The target is a Trp operon repressor homolog from Gammaproteobacteria, possibly just one domain of it. The site is mostly helical, mixing positively charged side chains with hydroxyl groups and nonpolar patches.

Target sequence: MENVRWQSVLELVSLPRASEDTAMLLGLLLSHDEREAIGGRLAVFRALLDGQQSQRQIAASLGVSIATITRASNNLKTMSEAERALLSRLIL

The binder is an antibody Fv, numbered sequentially along each chain, and it starts as: VH: QVQLLQGGAGLLKPSETLSLTCAVYGGSVSDVDISWIRQPPGKGLEWIGEILDGTIINYNPSLESRISISVDTSKNQVFLRVRFVTAADTAVYFCSGVYVDEDDDDVVYIWGQGTMVTVSS VL: DIVMTQSPLSLPVTPGEPASISCRSSQSLIDPFGLNLLVWYLQKPGQAPHLLIYLADERASGVPGRFSGSGSGTDFTLKISRVEVEDVGVYYCMQGKQPPHTFGQGTKLEIK

All structures and effects on binding here are computed, not measured. Each design makes swaps in the template, the best design so far.

Is the variant with heavy-chain Ser30 to Asp, light-chain Phe33 to Leu and light-chain Tyr54 to Trp going to bind the target worse?

Prediction: Yes, worse. In the template, Ser30 has a backbone hydrogen bond with target Arg56, Tyr54 rests on target Ala67, and Phe33 lies against target Arg41, Val44, Phe45 and Thr68. The variant cannot be placed reliably, so its contacts are unknown and no single swap takes the blame. The template stays.

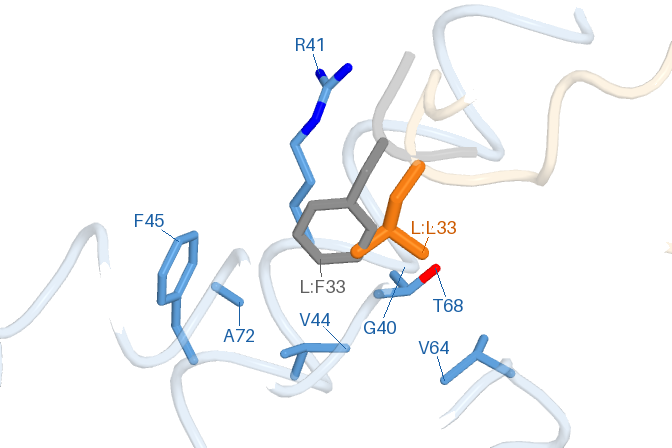
Light-chain Phe33 to Leu near target Arg41, Val44, Phe45 and Thr68, with the old side chain gray, the new one orange and target residues blue. These views use one predicted model apiece and draw its polar contacts as dashes; the description keeps to bonds found in a majority of the models.

What are heavy-chain Ser30 to Asn and Asp106 to Gln likely to do to binding?

Prediction: Likely nothing. Asn30 keeps the backbone hydrogen bond with target Arg56, and position 106 only grazes target Thr70 either way. Neither swap is kept.

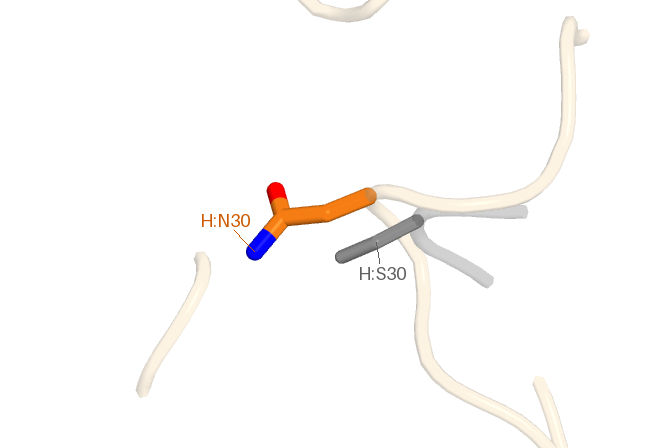
Heavy-chain Ser30 to Asn, with no target residue near enough to draw.

Do heavy-chain Val98 to Asp and light-chain Glu58 to Gln render the binder less effective?

Prediction: No; about equally effective. Position 98 stays at the fringe, near target Ile66. Gln58 still lies against target Arg71, with a hydrogen bond replacing the salt bridge, which suggests that the negative charge is dispensable. The template is unchanged.

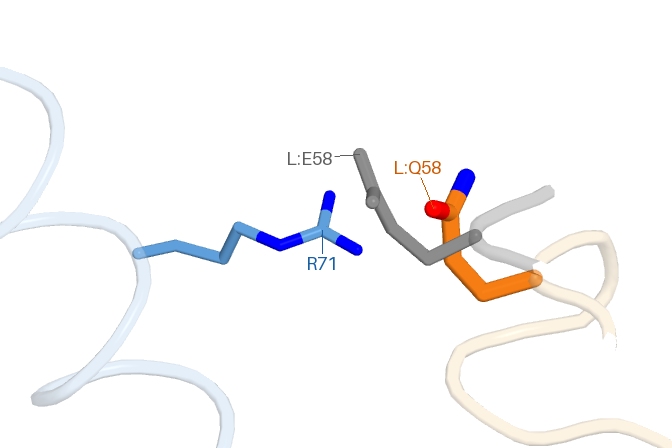
Light-chain Glu58 to Gln beside target Arg71.

Is the design with heavy-chain Asp53 to Trp, heavy-chain Val107 to Gln and light-chain Leu37 to His going to bind worse?

Prediction: Yes, far worse. Asp53 forms a salt bridge with target Arg56, while Val107 and Leu37 touch target Thr70 and Ser65, respectively. Bulky, neutral tryptophan cannot supply that charge pairing, but with simultaneous swaps and no dependable structure, this is only a possible cause. The design is dropped.

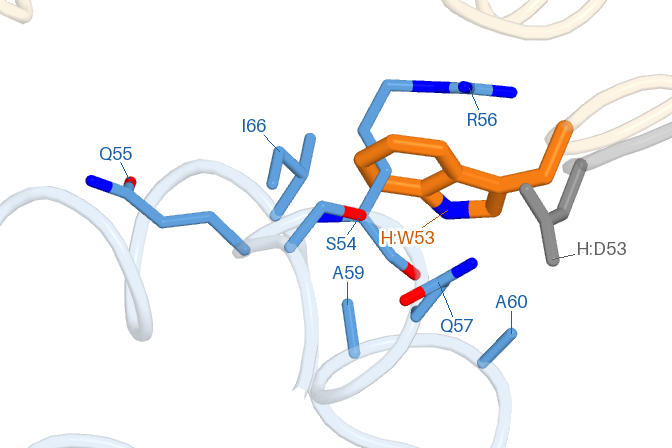
Heavy-chain Asp53 to Trp, overlaid on the earlier design's pose near target Arg56, Gln57 and Ala60.

What are heavy-chain Asp33 to Gly and light-chain Phe33 to Arg likely to do to binding?

Prediction: Likely diminish it greatly. Glycine removes the carboxylate that pairs with target Arg56, and arginine puts a positive charge where the ring meets target Arg41, Val44 and Phe45. Either could hurt, though the resulting complex is too uncertain to tell. Both are discarded.

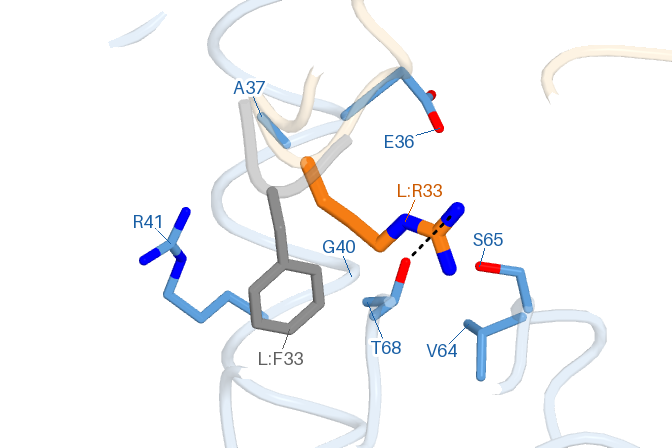
Light-chain Phe33 to Arg near target Ala37, Arg41, Val64 and Thr68.

Do light-chain Leu35 to Ile and Leu55 to Ala make the binder less effective?

Prediction: Yes, less effective. Leu35 sits against target Thr68 and Arg71, and Leu55 covers target Ala67. Rebranching one and shortening the other may loosen the fit, although no trustworthy arrangement emerges to show it. The leucines stay.

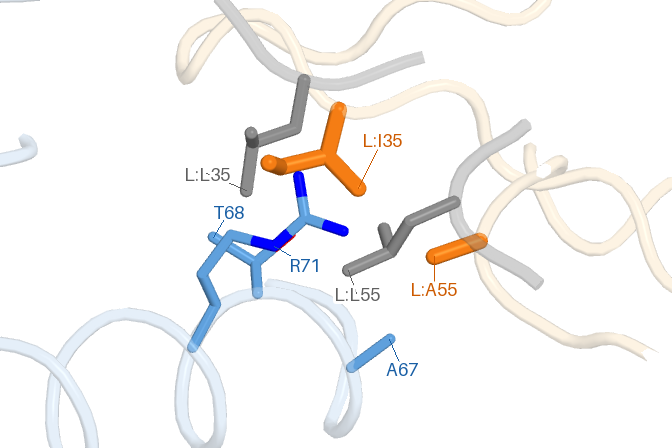
Light-chain Leu35 to Ile and Leu55 to Ala near target Ala67, Thr68 and Arg71.

Is the variant with heavy-chain Asp105 to Asn and light-chain Glu58 to Lys going to bind worse?

Prediction: No, better. Asn105, in CDR-H3, gives up a salt bridge with target Lys77 but keeps its hydrogen bonds to target Gln55 and Ser73, and adds side-chain hydrogen bonding and packing with target Asn74. An amide both donates and accepts hydrogen bonds, which may suit this polar patch.

Lys58 trades a salt bridge for a like charge beside target Arg71, and heavy-chain Val107 loses its contact with target Thr70. Asn105 thus looks the likelier help, but is not tested alone. This design becomes the template.

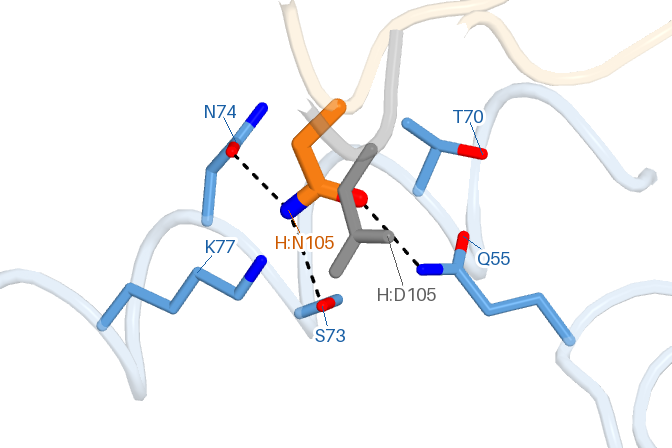
Heavy-chain Asp105 to Asn among target Gln55, Ser73, Asn74 and Lys77.

What are heavy-chain Val100 to His, light-chain Phe33 to Tyr and light-chain Leu35 to Arg likely to do to binding?

Prediction: Likely diminish it sharply. In the template, Val100 meets target Ile66, Phe33 fills the patch around target Val44, and Leu35 touches target Thr68 and Arg71. Each replacement is larger and more polar, and Arg35 might repel target Arg71. The variant has no reliable placement to check these ideas against, and it is set aside.

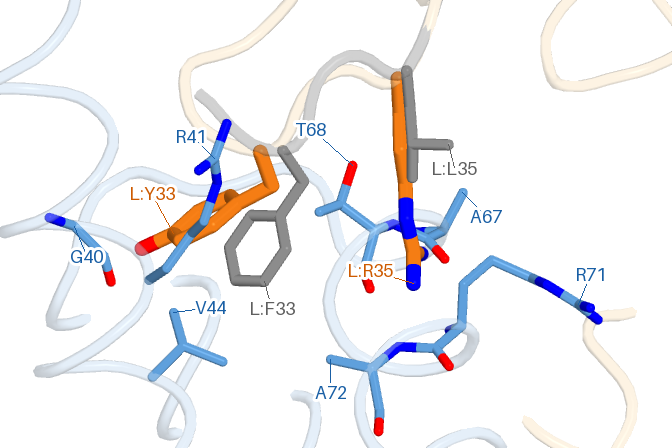
Light-chain Phe33 to Tyr and Leu35 to Arg, overlaid on the earlier design's pose near target Arg41, Val44, Thr68 and Arg71.

Do heavy-chain Asp104 to Glu and Tyr109 to Met render the binder less effective?

Prediction: Yes, much less effective. The original residues only brush target Asn74 and Ala67, respectively, yet the variant finds no convincing position on the target. The contacts do not explain this; an altered CDR-H3 shape is one possibility. The template stands.

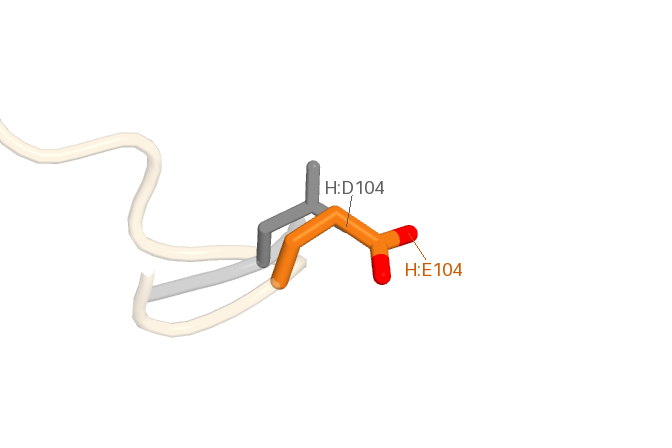
Heavy-chain Asp104 to Glu, with no target residue within drawing range.

Is the light-chain Leu55 to Met variant going to bind worse?

Prediction: Yes, worse. Both side chains lie against target Ala67 and Arg71, so the contacts give no clear reason. Branched leucine may fill the space more snugly than flexible methionine or the small alanine tried earlier. Leucine is retained.

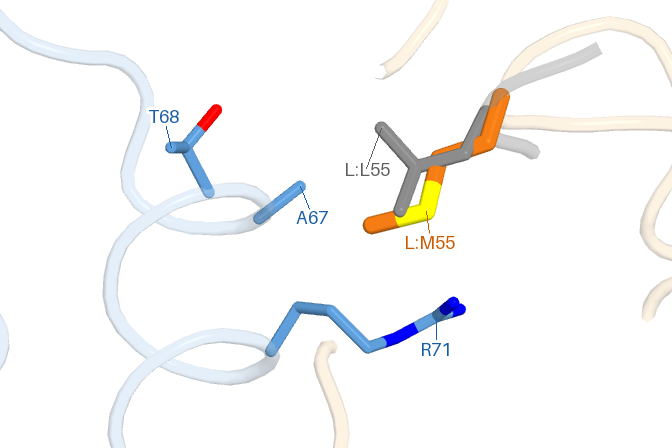
Light-chain Leu55 to Met beside target Ala67, Thr68 and Arg71.

What are heavy-chain Val107 to Pro and light-chain Pro32 to Ile likely to do to binding?

Prediction: Likely enhance it. Ile32 preserves the contact with target Ala37 and the backbone hydrogen bond with target Arg41. It also reaches target Gly40, whose lack of a side chain leaves room for a nonpolar group.

Position 107 shifts from target Ile66 and Ala67 to Ala67 and Thr70, which heavy-chain Val100 now touches too. Proline may also stiffen CDR-H3. The credit cannot be divided, and both swaps enter the template.

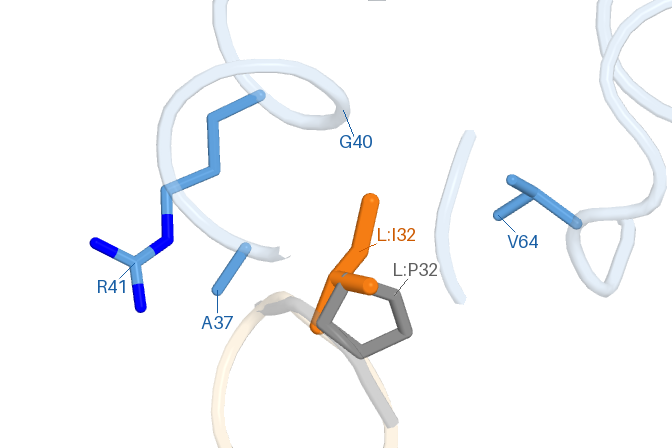
Light-chain Pro32 to Ile near target Ala37, Gly40, Arg41 and Val64.

Does light-chain Leu37 to Gln render the binder less effective?

Prediction: No, more effective. Leucine merely leans on target Ser65, whereas glutamine hydrogen-bonds to target Ser65 and Thr68. The swap is made alone, and giving those hydroxyls a polar partner probably explains the gain. Nearby, light-chain Ile32 picks up target Val64 and light-chain Tyr54 settles on target Ala67, while light-chain Lys58 stops resting on target Arg71. Gln37 is carried forward.

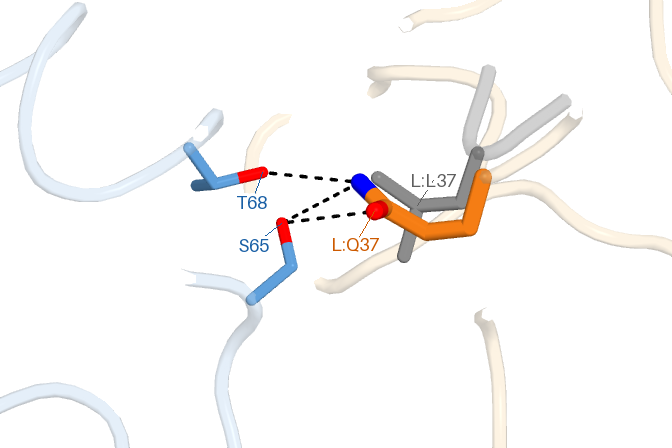
Light-chain Leu37 to Gln beside target Ser65 and Thr68.

Is the design with heavy-chain Ile34 to Val, heavy-chain Asp103 to Glu and light-chain Lys58 to Asp going to bind worse?

Prediction: No, better. Asp58 replaces the like charge near target Arg71 with a salt bridge. Position 34 has no lasting target contact either way, and position 103 loses a backbone hydrogen bond with target Lys77. The charge reversal is a plausible cause, but it is not isolated, and earlier designs tolerate glutamine and lysine there. All three swaps join the template.

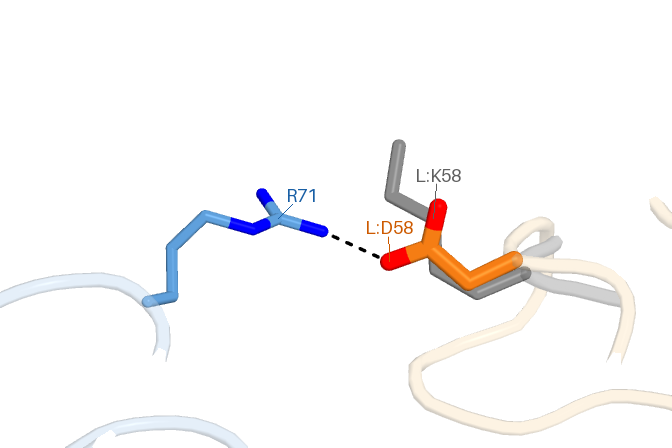
Light-chain Lys58 to Asp beside target Arg71.

What are light-chain Ile32 to Phe, Ala60 to Gly and Gln98 to Lys likely to do to binding?

Prediction: Likely diminish it. Phe32 keeps isoleucine's contacts and adds packing against target Arg41 and Val44, but heavy-chain Leu52 loses touch with target Ala60. The ring may shift the binder, or the other swaps, neither in steady contact with the target, may act indirectly. None is adopted.

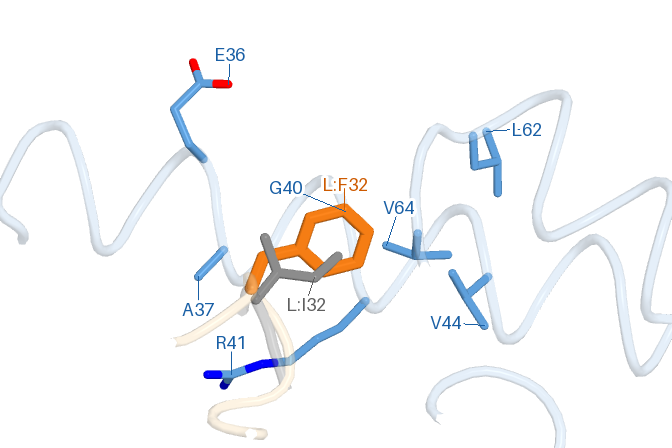
Light-chain Ile32 to Phe among target Ala37, Gly40, Arg41, Val44 and Val64.

Does light-chain Phe33 to Leu, on its own, make the binder less effective?

Prediction: Yes, less effective. Leucine still meets target Arg41, Val44, Phe45 and Thr68 but no longer reaches target Ala72. New packing between heavy-chain Asp53 and target Arg56 does not make up the difference. The patch seems to prefer a large, wholly nonpolar ring, consistent with the designs carrying arginine or tyrosine here. Phe33 stays.

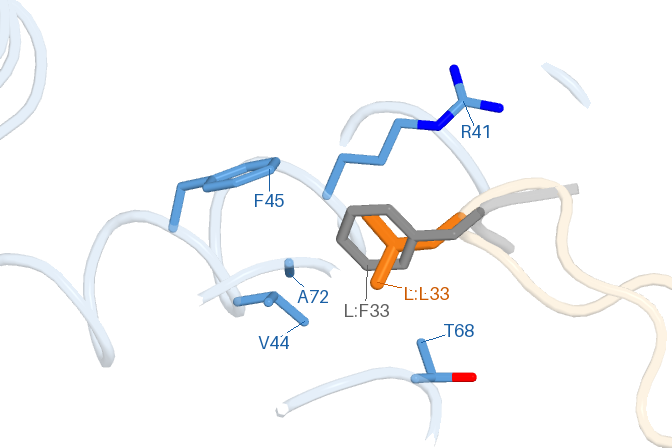
Light-chain Phe33 to Leu among target Arg41, Val44, Phe45, Thr68 and Ala72.

The best design overall carries heavy-chain Val34, Glu103, Asn105 and Pro107 with light-chain Ile32, Gln37 and Asp58. It is predicted to bind far better than the start, with a confidently modelled interface.

Final sequence: VH: QVQLLQGGAGLLKPSETLSLTCAVYGGSVSDVDVSWIRQPPGKGLEWIGEILDGTIINYNPSLESRISISVDTSKNQVFLRVRFVTAADTAVYFCSGVYVDEEDNDPVYIWGQGTMVTVSS VL: DIVMTQSPLSLPVTPGEPASISCRSSQSLIDIFGLNQLVWYLQKPGQAPHLLIYLADDRASGVPGRFSGSGSGTDFTLKISRVEVEDVGVYYCMQGKQPPHTFGQGTKLEIK

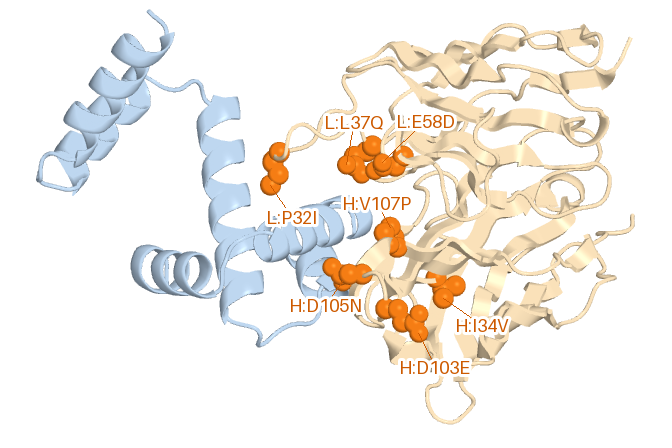
The whole final complex, with the target pale blue, the binder pale orange and side chains that differ from the start as orange spheres.

For this target, the predictions favor acidic side chains facing exposed arginines: heavy-chain Asp33 and Asp53 at target Arg56 and, less strictly, light-chain Asp58 at target Arg71. They favor amides at the polar patches, with light-chain Gln37 at target Ser65 and Thr68, and heavy-chain Asn105 at target Gln55, Ser73 and Asn74.

Elsewhere they favor closely fitted nonpolar groups: light-chain Phe33 by target Val44 and Phe45, light-chain Ile32 over target Gly40, and light-chain Leu35 and Leu55 with heavy-chain Val100 and Pro107 along target Ile66 to Arg71.

Single swaps argue against shrinking light-chain Phe33 or putting methionine at light-chain position 55. Grouped swaps caution, less directly, against removing the acids at target Arg56, placing bulky polar groups at the nonpolar contacts, and assuming that CDR-H3 residues with little target contact are free to change.